Student: The target is an FCD domain-containing protein.

Target sequence: MLGLKPIKMLPARERVAAALRKAIISRQITEGEVLTLESTAQELGVSITPVREAFQILERDGLIDLQQNKGATVLGINETTLREHFQIRAALESEACVLCCKNRIDMSRIEQVLTVSKEMIEKQDYENYSKLNQSLHMEIWIAAGNEKLKKMLSELWSGLSMGVKMTEAEYAKKSLKEHEGIVESMKKCDTMEAAMKMHQHIERSLEDVLTEFEK

Starting minibinder sequence: SMSKKEKVKAKLREALKLFRDIYGDDLYDDLISDIGDVLGIDSDANTVDLDALSIDELADVRLTIMQSVNKNIHPKAKKLRDLLFKIFIEALK

Here is the predicted structure of the unmutated complex.
């Protein structure tokens, strides 16, 4: 044996998909651009096979449109995909709030995140507020106690939300106010109000994302 | 007393060790790659040097670990989620 250490890496198709996804979401590669197997393979220094497999992954994600003999046309994050993801989020996150109310969960972690979120807004630290927004939603999913629900929401959040960053002060202040209303409803165990307020929060967040997306 | 940054690093090392113990080497290597992607670090290495990171970058590492834990159902994950919550509060307090 040569005494070498094993190198562990993701499959080439997943590395190619990740690189292209990042470039599309950041608009380094813009909507309407055409990617070919050969040019993409050349630029990334890989063979054609992992590029073909990556294109299938990206088409499944809605980021590109595969056309026979023409390669992949970049769709980017489109309004339909965003709307569909947020519609599913609204349904599932509302159910997480319902479960929190029905199970009378310990609100202490959720309240701690909300308190720190308010402090970040007072300091005008909107970058850290954005991380707190993610954490608040995750704490609600965890507290709901349905592991499959949590897994589904986590996958939805990772696949699309990573590319859309809402750090503007107006967005943060609106989100904080909405989160306060949701938490108040959950503390009262008002199941219908908590579900409704979470659903409305997700719908309003979609409107903000679509507005930022059109800029 | 230890600085906030040193407390966060110590707990993150514990979290990464616990993650590897719970989920195994394959998922741990995926996590290290994801962390590298989030930080914009070359993924050729299968390690993360926490000493080189800012407090904000350490918070990103914590968030990345939590995302992986939430996607991978495991009966022993509670202790790791509790540790990750403590890191979160310490990084932003």
């Amino acid at each position: 044996m040569l005494g070498l250490k094993p190198i562990k890496m993701l499959p080439a198709r997943e590395r190619v998909a990740a690189a292209l996804r990042k470039a599309i979401i950041s608009r380094q590669i813009t909507e309407g651009e055409v990617l070919t197997l050969e040019s993409t393979a050349q630029e990334l220094g890989v063979s054609i096979t992992p590029v073909r497999e990556a294109f299938q992954i990206l088409e499944r994600d809605g980021l590109i449109d595969l056309q026979q003999n023409k390669g992949a046309t970049v769709l980017g994050i489109n309004e339909t995909t965003l709307r569909e993801h947020f519609q599913i989020r609204a349904a599932l996150e509302s159910e997480a709030c319902v479960l929190c109310c029905k199970n009378r969960i310990d609100m202490s972690r959720i309240e701690q995140v909300l308190t720190v979120s308010k402090e970040m807004i007072e300091k005008q630290d909107y970058e850290n507020y954005s991380k707190l927004n993610q954490s608040l939603h995750m704490e609600i999913w965890i507290a709901a106690g349905n592991e499959k629900l949590k897994k589904m929401l986590s996958e939805l959040w990772s696949g699309l939300s990573m590319g859309v960053k809402m750090t503007e002060a107006e967005y943060a202040k609106k989100s904080l106010k909405e989160h306060e209303g949701i938490v108040e409803s959950m503390k009262k165990c008002d199941t219908m109000e908590a579900a409704m307020k979470m659903h409305q929060h997700i719908e309003r967040s979609l409107e903000d994302v679509l507005t930022e997306f059109e800029k | 007393s230890m600085s906030k940054k040193e407390k966060v690093k110590a707990k993150l090392r514990e979290a990464l060790k616990l993650f590897r113990d719970i989920y195994g080497d394959d998922l741990y290597d995926d996590l290290i790659s994801d962390i590298g992607d989030v930080l914009g670090i070359d993924s050729d290495a299968n390690t993360v040097d926490l000493d080189a990171l800012s407090i904000d970058e350490l918070a990103d590492v914590r968030l990345t670990i939590m995302q992986s834990v939430n996607k991978n159902i495991h009966p022993k994950a509670k202790k790791l989620r509790d540790l990750l919550f403590k890191i979160f509060i310490e990084a932003l307090k």

All structures and binding outcomes here are computer predictions, not measurements. In the first round, what happens when the binder changes leucine 92 to methionine?

Tutor: It becomes a better predicted binder, and this variant is now the parent sequence. Leu92, on the binder's fourth helix, rests against the target's Asn128 and Leu132. Methionine keeps those neighbors and also reaches Val116 and Met120, so its longer, flexible chain probably covers this largely nonpolar patch more fully.

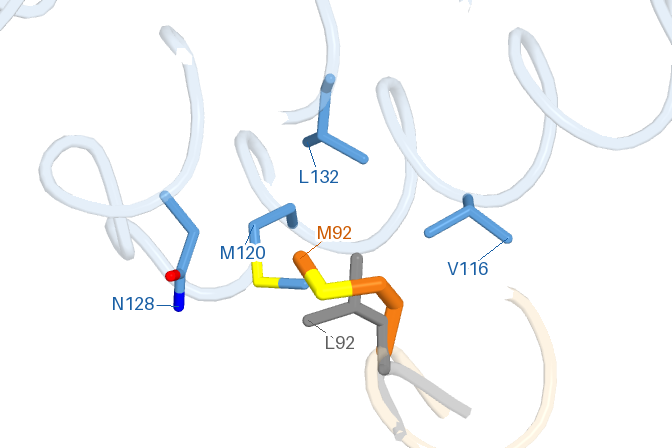
Leucine 92 to methionine, with the old side chain gray, the new one orange, and target residues Val116, Met120, Asn128 and Leu132 blue. Each close-up shows one of several predicted models, with close polar atoms joined by dashes; the text goes by what most predictions agree on, which may be fewer bonds.

Student: What about asparagine 70 to valine, on the binder's third helix?

Tutor: That is a large predicted loss. Asn70 lies against the target's Lys150, and with valine the binder cannot be placed reliably. A branched, nonpolar side chain may fit poorly here, but there are no trustworthy new contacts to inspect.

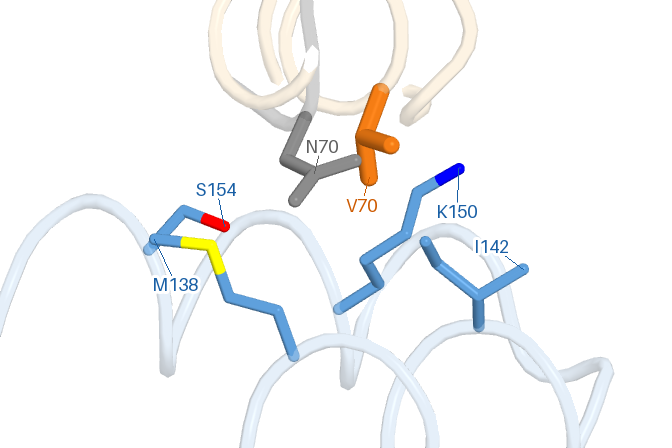
Asparagine 70 to valine, superimposed on the parent's pose, near target Met138, Ile142, Lys150 and Ser154.

Student: And isoleucine 89 to threonine, on the fourth helix?

Tutor: Predicted binding is weaker. Ile89 only grazes the target's Gln112 and Val116, and threonine retains just the light touch on Gln112. Losing nonpolar surface may matter, although contacts also shift elsewhere, with binder Met66 moving from target Ile142 to Met138.

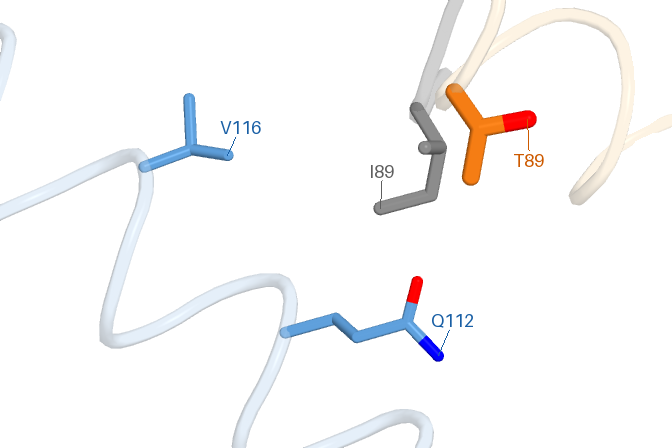
Isoleucine 89 to threonine, beside target Gln112 and Val116.

Student: How does the binder fare with aspartate 56 to glutamate together with isoleucine 73 to leucine?

Tutor: The pair is disfavored by the calculation. Asp56, on the third helix, hydrogen-bonds to target Asn128, whereas the longer glutamate merely brushes Asn128 and Lys131. In the binder's loop, Leu73 meets target Glu147 and Lys151 just as isoleucine does. The missing hydrogen bond is a plausible cause, but either substitution could be responsible.

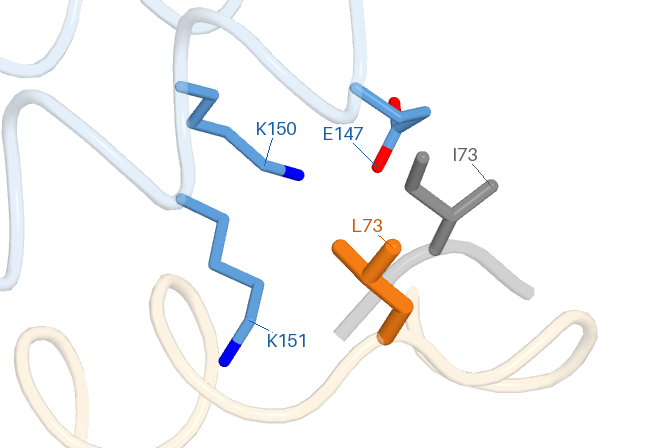
Isoleucine 73 to leucine, with target Glu147, Lys150 and Lys151.

Student: What does asparagine 70 to alanine do?

Tutor: It gives a far poorer predicted binder. Where Asn70 sits against target Lys150 in the parent, this variant has no dependable bound arrangement. Alanine is small and suits helices, so branching alone is unlikely to explain the valine result. Asparagine's particular shape or polar amide seems to matter.

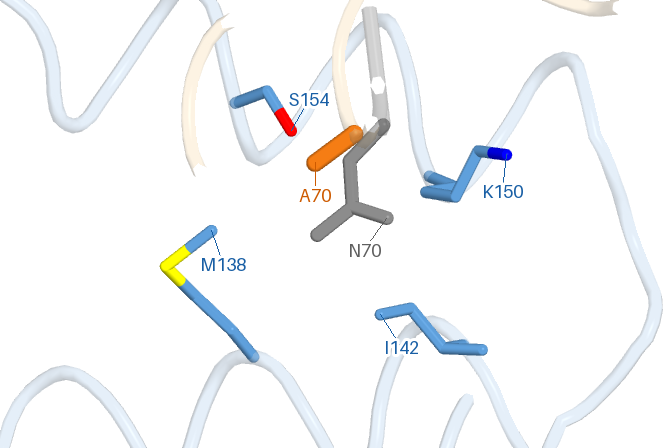
Asparagine 70 to alanine, among target Met138, Ile142, Lys150 and Ser154.

Student: What comes of arginine 81 to lysine, on the fourth helix?

Tutor: The modelled interaction gets much weaker. Arg81 leans on target Ile142, close to the like charge of Lys150. Lysine gains a salt bridge to target Glu147, but leaves Ile142 and remains near Lys150. This suggests that the nonpolar contact is worth more here than the added charge pair.

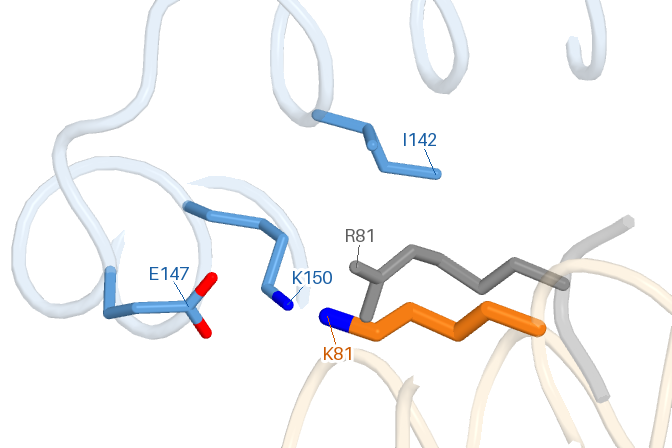
Arginine 81 to lysine, with target Ile142, Glu147 and Lys150.

Student: And phenylalanine 88 to lysine, on the same helix?

Tutor: This is strongly disfavored by the calculation. Phe88 sits against the target's Val113, Leu132 and Ser135, and the lysine variant has no reliable placement. The likely problem is the cost of burying a charge against a mostly hydrophobic surface.

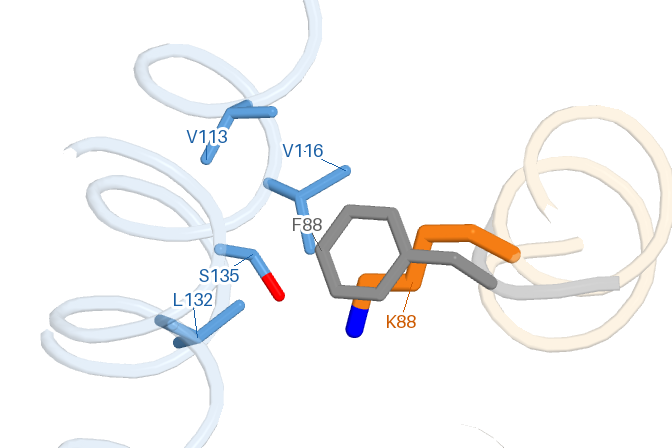
Phenylalanine 88 to lysine, overlaid on the parent's pose, near target Val113, Val116, Leu132 and Ser135.

Student: What happens with aspartate 37 to serine plus arginine 81 to lysine?

Tutor: Predicted binding is much weaker. Binder position 37, on the second helix, trades a glancing contact with target Lys22 for one with Leu10. Lys81 again exchanges target Ile142 for a salt bridge to Glu147. Since that substitution causes a large loss alone, it probably dominates here, and the serine does not rescue it.

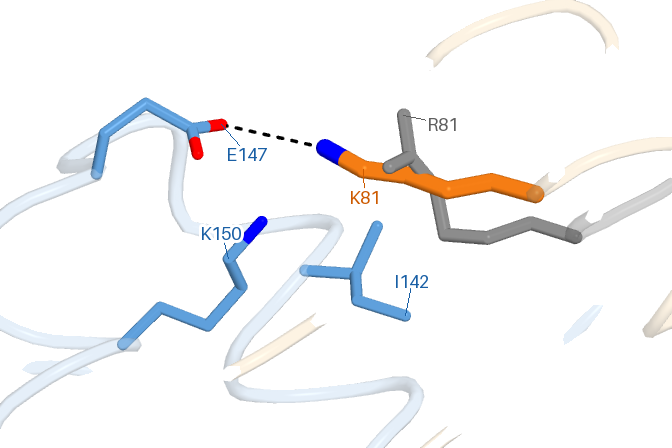
Arginine 81 to lysine in the double variant, beside target Ile142, Glu147 and Lys150.

Student: How about phenylalanine 88 to leucine?

Tutor: That is a predicted gain, and Leu88 joins Met92 in the parent sequence. Leucine keeps target Leu132 and Ser135 but gives up Val113, while binder Asp56 picks up a backbone hydrogen bond with target Lys131. Perhaps the smaller hydrophobic side chain lets the helices settle more comfortably, though its own contacts do not explain the gain.

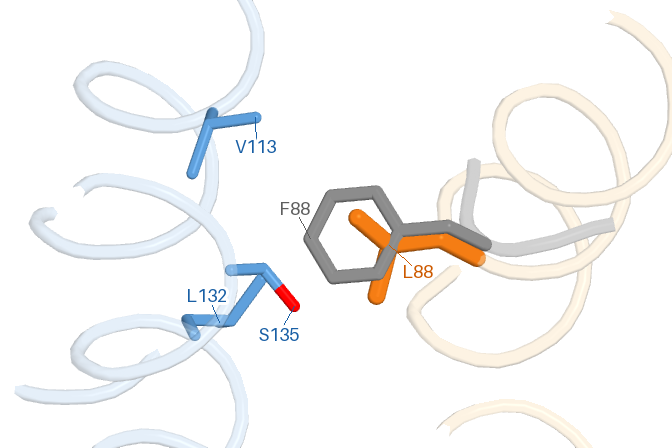
Phenylalanine 88 to leucine, with target Val113, Leu132 and Ser135.

Student: What is the effect of lysine 71 to arginine, on the third helix?

Tutor: Predicted binding is essentially unchanged, so the parent keeps lysine. Both long, positive side chains lie along target Ser154 and Glu155. Arginine adds a backbone hydrogen bond with target Lys151, which brings no evident benefit.

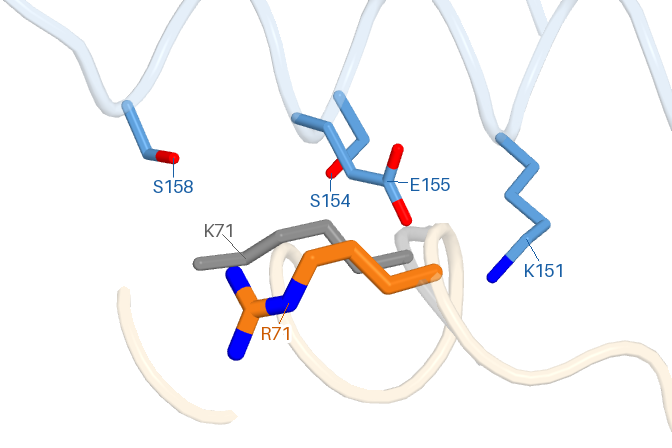
Lysine 71 to arginine, near target Lys151, Ser154, Glu155 and Ser158.

Student: And a round combining leucine 18 to methionine with aspartate 56 to serine?

Tutor: The modelled interaction gets stronger, and both substitutions enter the parent sequence. Position 18, on the binder's first helix, has no consistent contact with the target before or after. Ser56 keeps aspartate's backbone hydrogen bond with target Lys131 and adds further hydrogen bonding to that residue. The small hydroxyl side chain offers the more visible explanation, but neither substitution is tested alone.

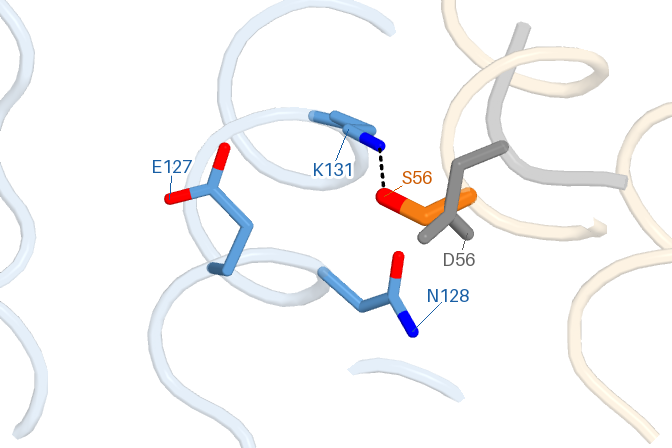
Aspartate 56 to serine, with target Glu127, Asn128 and Lys131.

Student: What about asparagine 70 to tryptophan with isoleucine 73 to alanine?

Tutor: The result is a much poorer predicted binder. In the parent, Asn70 touches target Lys150 and Ile73 lies against Glu147 and Lys151, while the variant finds no convincing position. Tryptophan may crowd the site and alanine may remove useful packing. Their effects cannot be separated, but the loss agrees with the other replacements of Asn70.

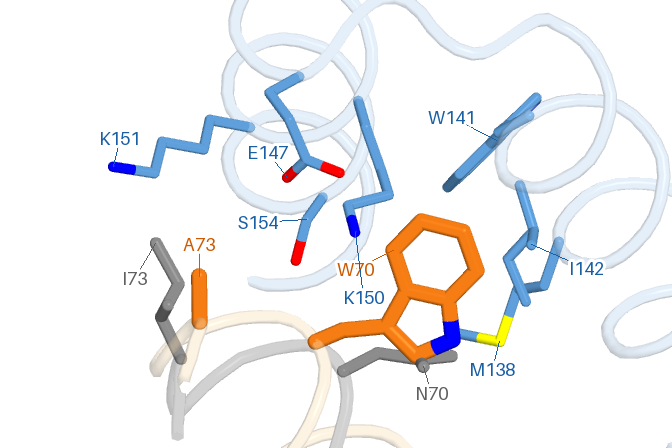
Asparagine 70 to tryptophan and isoleucine 73 to alanine, near target residues including Trp141, Glu147, Lys150 and Lys151.

Student: How do methionine 66 to histidine and leucine 88 to methionine fare together?

Tutor: They bring a predicted loss. On the third helix, Met66 contacts target Ile142, whereas histidine meets Met138, which binder Leu63 no longer touches. Met88 keeps leucine's target partners, Leu132 and Ser135. Disturbed hydrophobic packing around the more polar histidine is a reasonable guess, though Met88 may contribute.

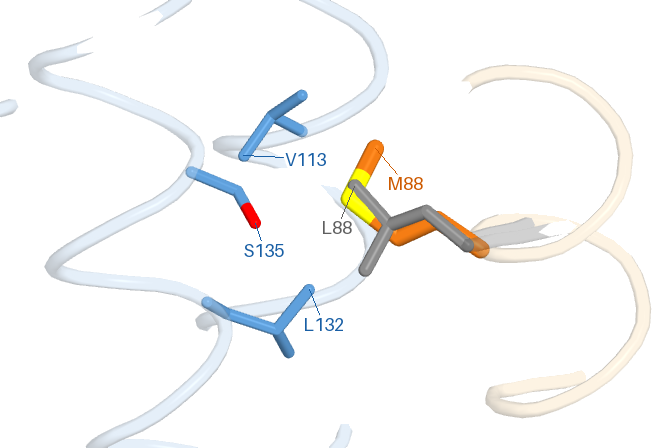
Leucine 88 to methionine, beside target Val113, Leu132 and Ser135.

Student: What does aspartate 60 to proline do?

Tutor: Predicted binding is far weaker. Asp60, on the third helix, forms a salt bridge with target Lys131, and proline makes no lasting contact. The binder's Ser56 and Met92 also lose their hold on Lys131. Proline removes the negative charge and lacks the backbone hydrogen that a helix uses, so it may distort this stretch as well.

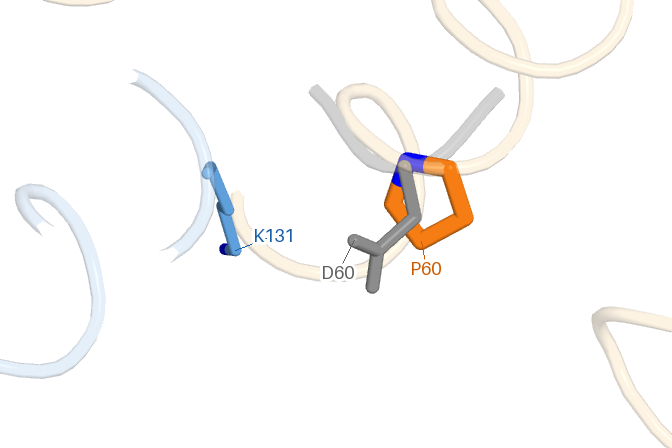
Aspartate 60 to proline, with target Lys131.

Student: And methionine 92 to isoleucine?

Tutor: It is disfavored by the calculation. In the current parent, Met92 touches target Val116, Asn128, Lys131 and Leu132. Isoleucine swaps Lys131 for Met120 and keeps the rest. Since methionine also outperforms leucine, an unbranched, flexible chain may matter more than simply reaching Met120.

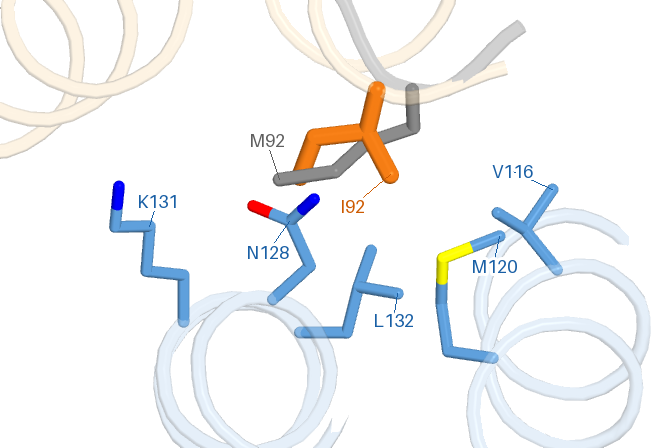
Methionine 92 to isoleucine, among target Val116, Met120, Asn128, Lys131 and Leu132.

Student: What happens with aspartate 30 to tyrosine plus arginine 81 to isoleucine?

Tutor: The modelled interaction stays about level, and neither substitution is kept. Asp30, on the second helix, has no stable target partner, while tyrosine reaches target Leu10. Ile81 preserves the contact with target Ile142 and removes the positive charge near Lys150. That fits the idea that Ile142 is what matters to this position, although the tyrosine could be masking a cost.

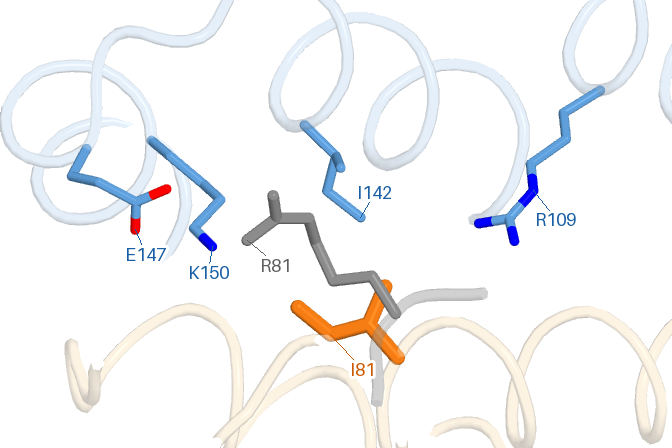
Arginine 81 to isoleucine, with target Arg109, Ile142, Glu147 and Lys150.

Student: Which design ranks highest overall?

Tutor: The one carrying leucine 18 to methionine, aspartate 56 to serine, phenylalanine 88 to leucine and leucine 92 to methionine. It is a far better predicted binder than the starting sequence, and its interface is modelled with confidence.

Its sequence is: SMSKKEKVKAKLREALKMFRDIYGDDLYDDLISDIGDVLGIDSDANTVDLDALSISELADVRLTIMQSVNKNIHPKAKKLRDLLFKILIEAMK

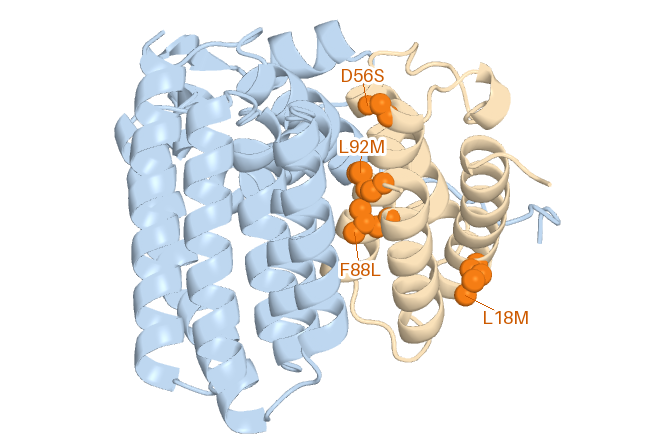
The whole final complex, with the target pale blue, the binder pale orange, and side chains that differ from the start as orange spheres.

Student: So what does this target want from a binder?

Tutor: The predictions favor an interface carried by the binder's third and fourth helices, with well-fitted hydrophobic side chains. Around target Leu132, they prefer leucine to phenylalanine at binder position 88, and methionine to leucine or isoleucine at 92. Nearby, isoleucine does better than threonine at 89. The binder's Leu63, Met66 and Arg81 cover target Met138 and Ile142, and position 81 appears to need that packing more than a salt bridge.

Among polar contacts, the favored design holds target Lys131 with an acidic Asp60 and a small, hydrogen-bonding Ser56, whose benefit is seen only alongside Met18. It also keeps Asn70 against target Lys150, and accepts lysine or arginine at 71. Binder Asp82 and Phe85 meet target Arg109, and binder Arg62 and Gln67 hydrogen-bond to target Ser135 and Gln134, though no round tests them.

The predictions argue most strongly against replacing the binder's Asn70, putting lysine at 81 or 88, or placing proline at 60.